# Shaping a minibinder against a clam barrier-to-autointegration factor-like protein

Our target was a barrier-to-autointegration factor-like protein from Mercenaria mercenaria, possibly a single domain of it: MPSKKVKKFASEPVGNKHVSEVGGIGEKFGKQLEEEDYEYAKDLLIEFMRLGETERRFKRFLGKLLPRANTKHIQDCYESVAGWCDNYPKEKYLLLYPKHESEE

Our starting binder was this 86-residue miniprotein: MSEEEKKKLEKIAEFFASEAEELIKSIKEEPEATAEEVEKAMKVMLTYAEVALSLLSSKKEKKKIEEKFKNIEKEFKNLIKEIESQ

Folding the sequences together gives this model.
């Protein structure tokens, strides 16, 4: 069953949310991701898309960056990004666009 | 739509084609890849192509991108067949 944080993340526009707003990612793991240049939640979304939105490949990526994360943390992060992509199919395309503003 | 915006959308479409080709190469190097994973990846990349094509206005650019993604789809399907034959 997805956590409240996972459900919240997947159900809201991503904007410039910090990576620690992603389910399974607290302040400690968020800081570790920041050090790897994944400061924003959208950075994880972009990586997930580049991996073909594939659970196995994304979880392997996370495990390499966050060796102390347990399977629950990894699963929650995956469910957050996958759920968001399911809920925002057009918006994920726009993450690669240079402008970060919504329309007007 | 401005010419600048049209060129950005064309670059995004080209970017997804390039990402799909890189994904195919990466999967070929992974003995643990499954047909189900490759099929999902194929559908994701083809959906990105559909979105990009819906935003392009140039008939010439649409055809160019369509041909690229037809070839990419063929490559994914060949990968699935190879995996299923193992």
């Amino acid at each position: 069953m997805p956590s409240k944080k996972v459900k919240k993340f997947a159900s809201e526009p991503v904007g410039n949310k910090h990576v620690s707003e992603v389910g399974g990612i607290g302040e400690k793991f968020g800081k570790q991701l920041e050090e790897e240049d994944y400061e924003y939640a959208k950075d994880l979304l972009i990586e997930f898309m580049r991996l073909g939105e594939t659970e196995r490949r994304f979880k392997r990526f996370l495990g390499k960056l966050l060796p102390r994360a347990n399977t629950k943390h990894i699963q929650d992060c995956y469910e957050s990004v996958a759920g968001w992509c399911d809920n925002y199919p057009k918006e994920k395309y726009l993450l690669l666009y240079p402008k970060h503003e919504s329309e007007e | 739509m401005s010419e600048e915006e049209k060129k950005k959308l064309e670059k995004i479409a080209e970017f997804f084609a390039s990402e799909a080709e890189e994904l195919i190469k990466s999967i070929k190097e992974e003995p643990e890849a499954t047909a189900e994973e490759v099929e999902k990846a194929m559908k994701v990349m083809l959906t990105y192509a559909e979105v990009a094509l819906s935003l392009l206005s140039s008939k010439k650019e649409k055809k160019k991108i369509e041909e690229k993604f037809k070839n990419i789809e063929k490559e994914f399907k060949n990968l699935i067949k190879e995996i299923e034959s193992q």

Let's begin with the site, which had two parts. One was a largely charged stretch of the target, running from M49 through R50, L51 and a short loop containing E53 and T54 to the arginines R56, R57 and R60. The other was a more hydrophobic patch around Y93, L96, Y97 and P98. The binder faced them with its first two helices and the loop between.

Nothing was measured in a lab: every structure and every outcome was computed. A script chose the changes, and each candidate was built on the current lead and compared with it. At the outset, that lead was the starting design.

## The binder's loop and its flanking helices

F15M+E30M was likely a setback for predicted binding. The binder's F15, in helix 1, had made no lasting contact, but E30, in the loop, had formed salt bridges with the target's R56, R57 and R60. The candidate could not be placed reliably on the target. Losing a negative charge among three arginines was the natural suspect, though the two changes were not separated.

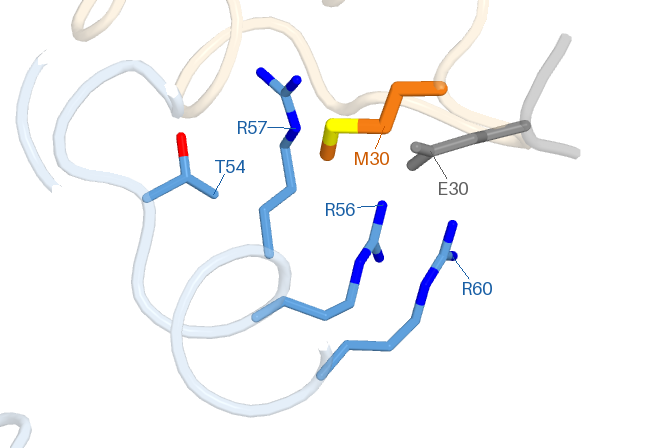
E30M beside the target's T54, R56, R57 and R60, with the old side chain in gray, the new one in orange and target residues in blue. Here and below, any dashes link polar atoms that lie close in one sampled model; some don't hold up in repeat predictions, and the text doesn't count them.

The binder was next altered by T47G. Its predicted grip on the target stayed about the same. The threonine, in helix 2, had no consistent partner, and the glycine only grazed the target's Y93. In this design the side chain seemed to contribute little, and the change was not kept.

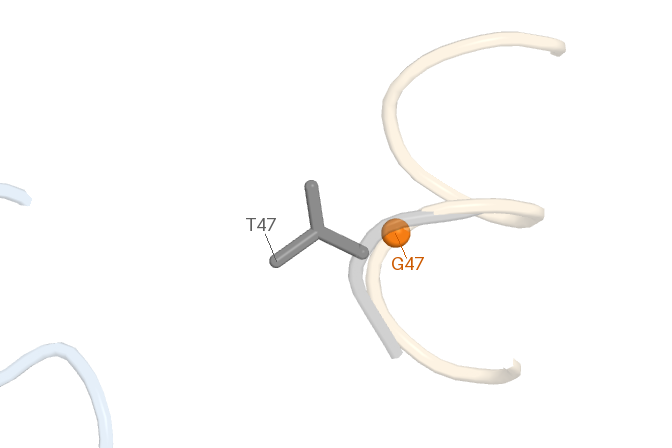
T47G, with no target residue close enough to be drawn.

For E5L+E37K, the computed change in binding was a decrease. The binder's E5, early in helix 1, had no regular contact, whereas E37, in helix 2, had paired with the target's R56. No dependable complex emerged. Lysine would turn that attraction into repulsion, a plausible explanation, although E5L could have contributed.

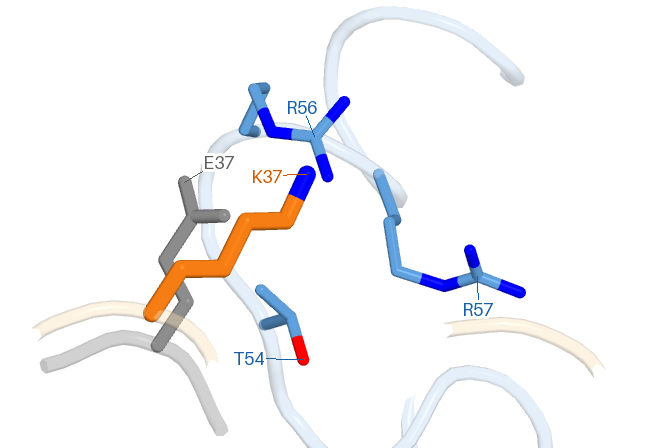
E37K, laid onto the earlier design's pose, near the target's T54, R56 and R57.

I12L was predicted to be a wash. The isoleucine in helix 1 had rested against the target's Y97, and leucine reached both Y97 and L96. Either hydrophobic shape apparently suited this patch. The added contact brought no clear gain, so I12 stayed.

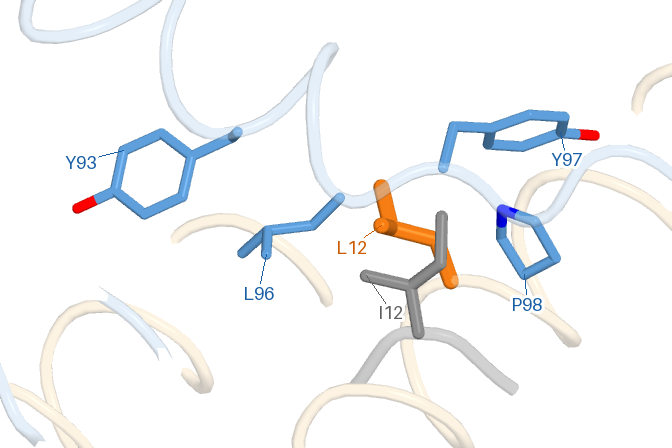
I12L with the target's Y93, L96, Y97 and P98.

Then came A52L, and the modelled hold on the target loosened. The alanine in helix 2 had no persistent contact, yet with leucine there the binding arrangement became uncertain. No lost contact explained this. Perhaps the larger side chain crowded the interface or the binder's own helices.

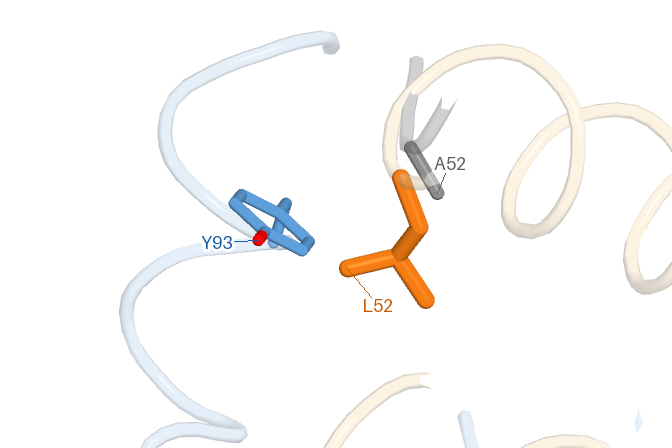
A52L near the target's Y93.

With A33Q+A52V, predicted binding went down. The binder's A33, in the loop, had just brushed the target's R56, and A52 had no regular partner. This candidate also lacked a trustworthy placement. A second larger residue at 52 fitted the idea that space there was tight, but the glutamine might equally have been responsible.

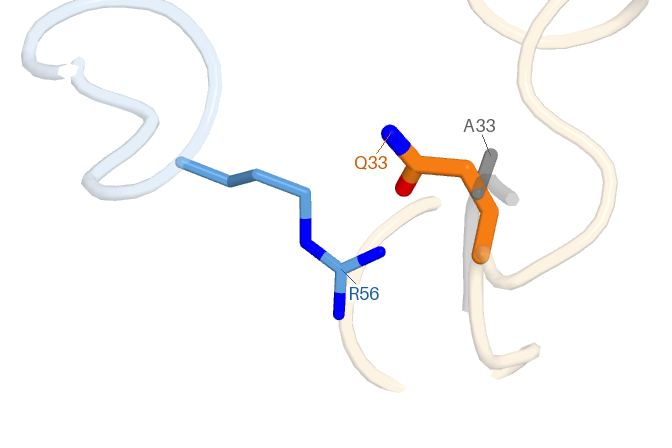
A33Q next to the target's R56.

## Along the helix faces

K40A was likely neutral for computed binding. The lysine in helix 2 had only skimmed the target's E53, and alanine made no sustained contact. Elsewhere, the binder's L23 picked up the target's L51. The positive charge at 40 appeared dispensable, but removing it offered no advantage, and the lead stood.

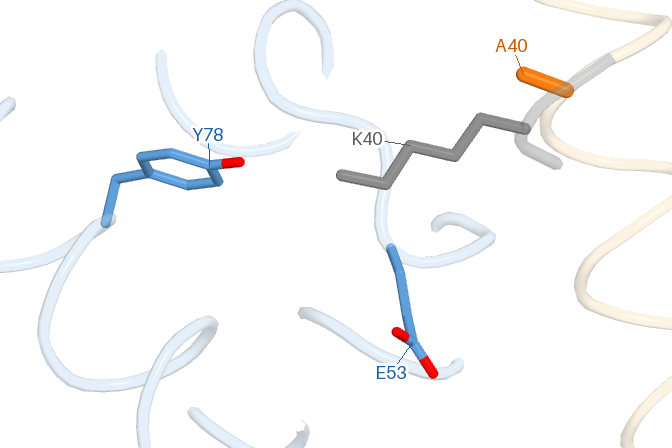
K40A with the target's E53 and Y78.

The binder was then given F15L, which left its predicted grip much as it was. Phenylalanine had no settled partner, and leucine lightly touched the target's Y97. Meanwhile the binder's L23 traded its contact with the target's R57 for one with L51. The ring at 15 seemed unnecessary here, though the change was not adopted.

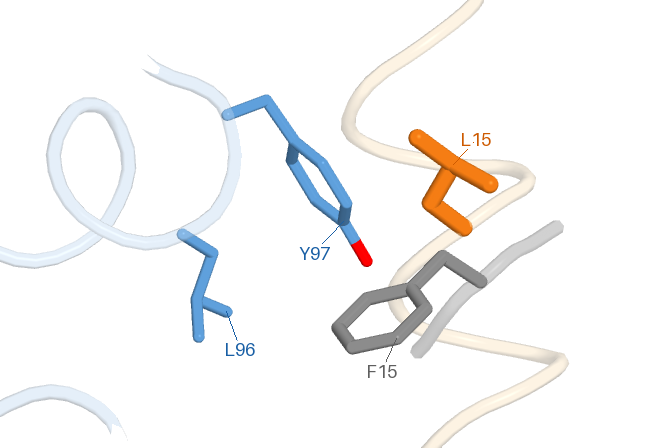
F15L beside the target's L96 and Y97.

For E37M+V51E, the prediction was a drop in binding. Both binder positions lay in helix 2, where E37 had bridged to the target's R56 and V51 had leaned on Y93. The candidate found no convincing position. It gave up a charge pair and also put a carboxylate where a hydrophobic side chain had met a ring, and either could have been costly.

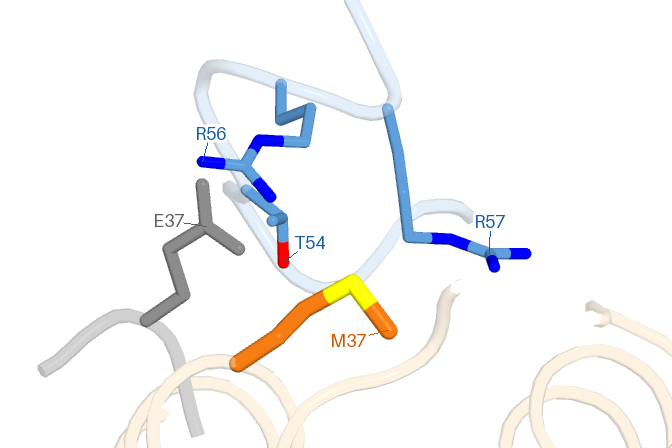
E37M with the target's T54, R56 and R57.

F16M was expected to make little difference to binding. The phenylalanine in helix 1 had sat against the target's L96, which methionine reached only faintly. A flexible hydrophobic side chain was apparently enough, even with the thinner contact. F16 remained in the lead.

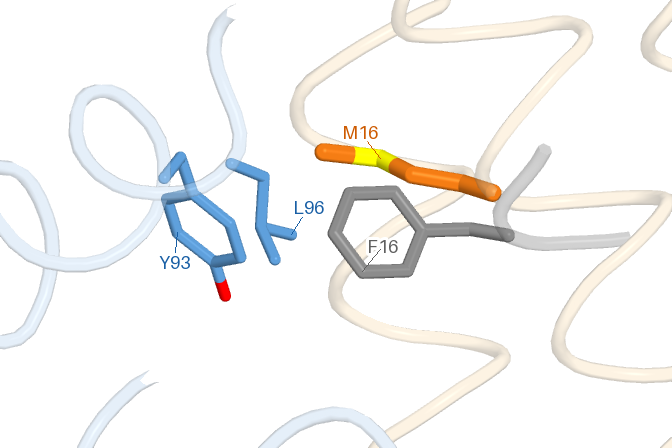
F16M near the target's Y93 and L96.

We then had E30W+Y48D, and the computed grip slackened. The binder's E30 had engaged the three arginines, while Y48, in helix 2, had lain against the target's M49 and hydrogen-bonded to E53. No credible complex was predicted. Tryptophan could form no salt bridges, and aspartate replaced a large ring with a negative charge near the acidic E53. We could not divide the blame between them.

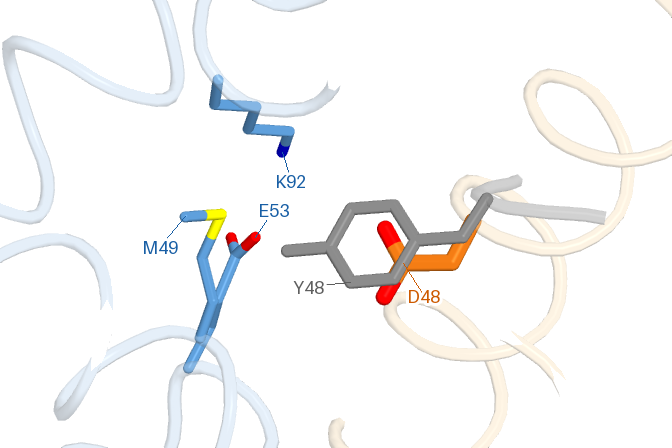
Y48D, laid onto the earlier design's pose, with the target's M49, E53 and K92.

For K40R, the predicted change in binding was essentially none. Lysine had grazed the target's E53, and arginine grazed both E53 and Y78, while the binder's L23 again gained contact with the target's L51. Together with the alanine result, this suggested a tolerant position at the edge of the interface. The lead did not change.

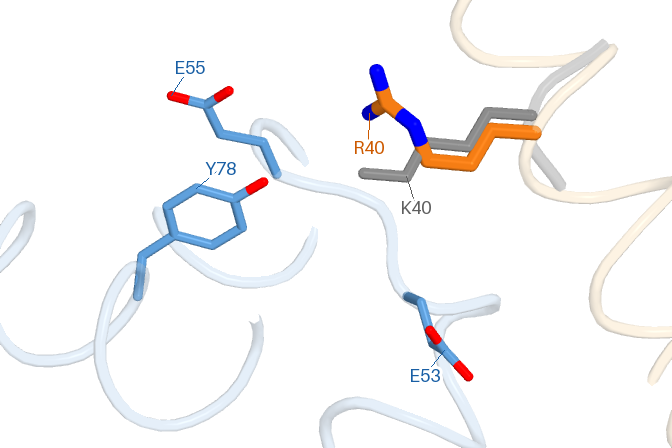
K40R with the target's E53, E55 and Y78.

F16Y, too, was predicted to be a wash. Tyrosine rested on the target's L96 just as phenylalanine had, and its hydroxyl found no evident partner. Three sizeable, largely nonpolar side chains had now performed alike at 16, and we stayed with phenylalanine.

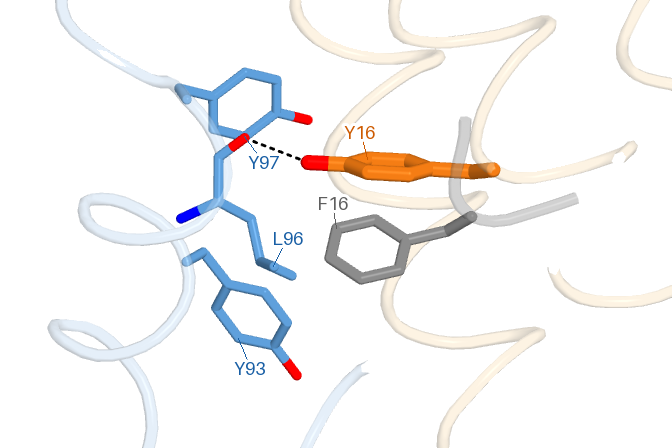
F16Y beside the target's Y93, L96 and Y97.

## Facing the target's arginines

The binder was altered by L23I, and its modelled grip weakened. The leucine in helix 1 had lain against the target's R57, but with isoleucine the complex could no longer be placed with confidence. The two residues have the same size and similar greasiness, so shape was the likely issue. Isoleucine branches right beside the backbone, which may have fitted poorly here.

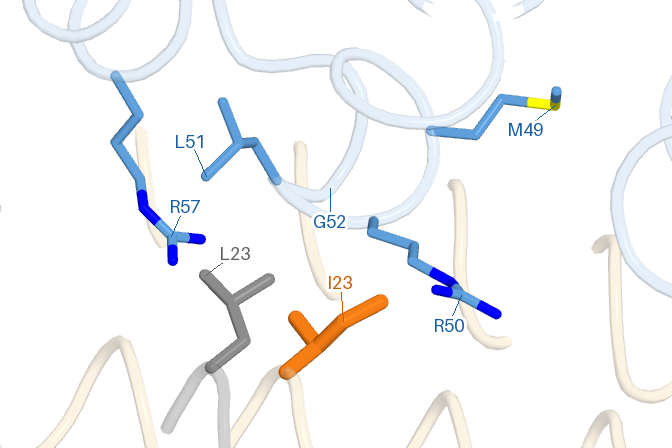
L23I with the target's M49, R50, L51, G52 and R57.

For E30D, predicted binding increased, and this candidate became the current lead. Glutamate had formed salt bridges with the target's R56, R57 and R60, and aspartate kept all three, so the contacts alone did not explain the gain. A side chain shorter by one carbon may have held the charge more firmly in place. It also fitted the earlier pattern, in which both candidates that removed this charge had fared worse, albeit with other changes alongside.

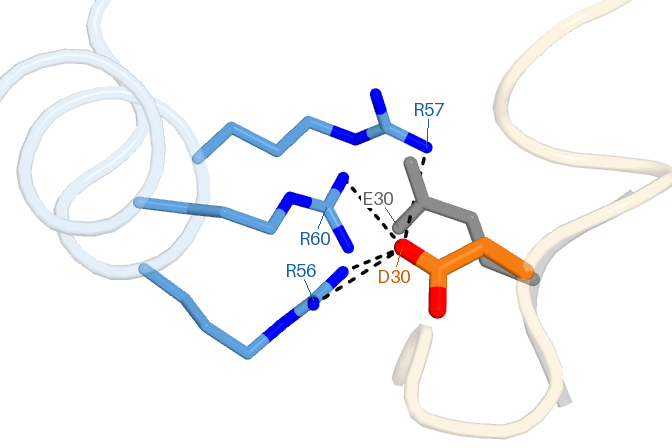
E30D among the target's R56, R57 and R60.

S26Y+M45E, built on that new lead, was predicted to be a major setback. The binder's S26, in helix 1, had hydrogen-bonded to the target's R57, and M45, in helix 2, had nestled against R50. The candidate had no reliable bound arrangement. Tyrosine may have been too bulky for the serine's place, or glutamate too polar for the methionine's. Whichever mattered more, adding an acid near an arginine did not rescue the pair.

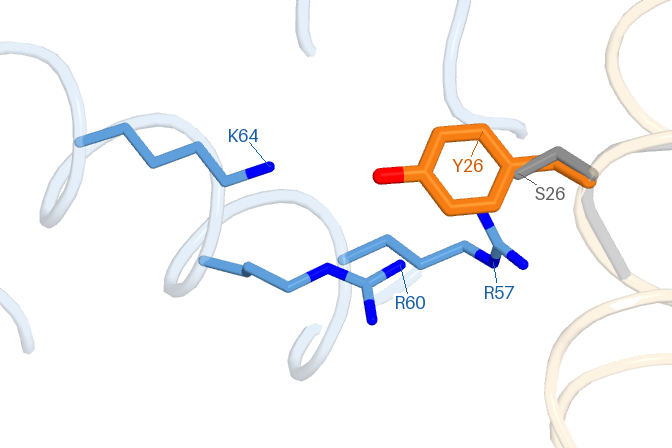
S26Y, laid onto the earlier design's pose, near the target's R57, R60 and K64.

The binder next received E19V. Its predicted grip tightened greatly, and it took over as the current lead, carrying D30 with it. The glutamate in helix 1 had formed a salt bridge with the target's R50, and valine instead pressed against that same residue. The binder's T47 also gained a hydrogen bond to the target's Y93.

Why might giving up a salt bridge help? Arginine has a hydrocarbon stem as well as a charged tip, and a small nonpolar neighbour can cover that stem without the cost of stripping water from a carboxylate. The new bond at T47 also hinted that the helices had settled a little differently.

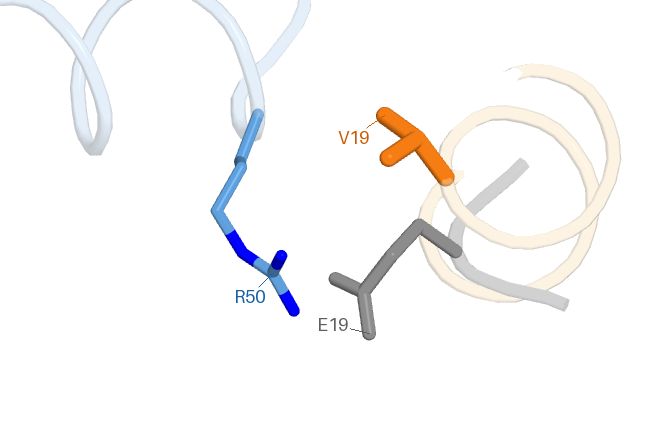
E19V against the target's R50.

## The edges of the interface

For F15L+K40R, computed binding rose, and both changes were carried forward. In the lead containing V19 and D30, the binder's F15 had been resting on the target's L96, and K40 had been hydrogen-bonding to the backbone of E53. Leucine now met the target's P98, arginine held no lasting contact, and the binder's D30 added close packing against the target's R57.

Each change had been neutral when made alone in the starting design. The gain might therefore have come from the pairing, or from either one acting in an interface that had since shifted. Neither could be given the credit.

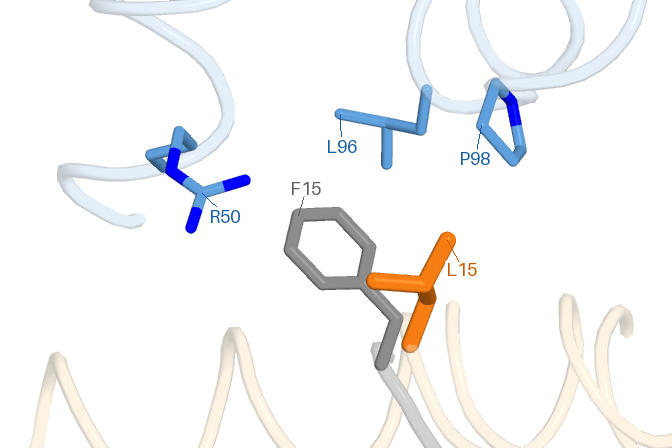
F15L with the target's R50, L96 and P98.

## What the target wants

That candidate, with F15L+E19V+E30D+K40R, was the best overall. Its predicted binding was far better than that of the starting design, and its interface was modelled with confidence.

Here is its sequence: MSEEEKKKLEKIAELFASVAEELIKSIKEDPEATAEEVERAMKVMLTYAEVALSLLSSKKEKKKIEEKFKNIEKEFKNLIKEIESQ

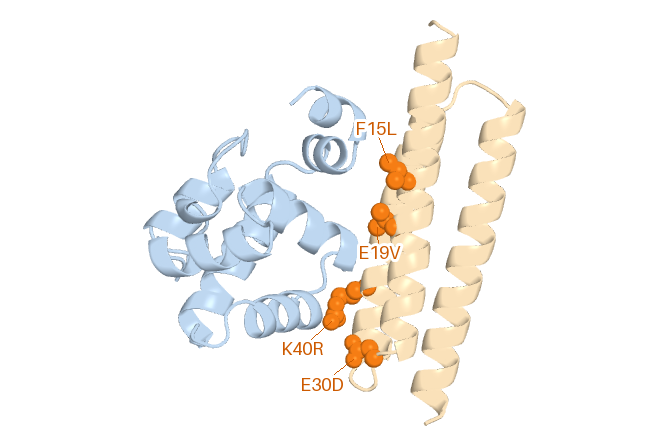
The whole final complex, with the target in pale blue, the binder in pale orange and the side chains that differ from the start as orange spheres.

So what did the predictions favor? At the target's R56, R57 and R60, they favored negative charge. The binder's D30 reached all three, with aspartate preferred over glutamate. Its E32 paired with R56 and R60, its E37 paired with R56, and its small, polar S26 hydrogen-bonded to R57.

At the target's R50, they favored a nonpolar partner, and valine at binder position 19 gave the largest predicted gain. Close by, the binder's L23 met the target's L51, and its V44 met E53. The binder's Y48 used its ring against the target's M49 and Y93 while hydrogen-bonding to E53.

Across the patch from Y93 to P98, the favored design offered hydrophobic cover through the binder's I12, L15, F16 and V51, plus a hydrogen bond from T47 to Y93. Binder positions 12 and 16 accepted similar side chains, and position 40 showed little preference when changed alone.

The clearest things to avoid were isoleucine at binder position 23 and leucine at 52, each of which lowered predicted binding by itself. Less certainly, because the evidence came from paired changes, the predictions argued against removing the acids at 30 and 37, adding bulk at 26 or 33, and putting acids in place of M45, Y48 or V51.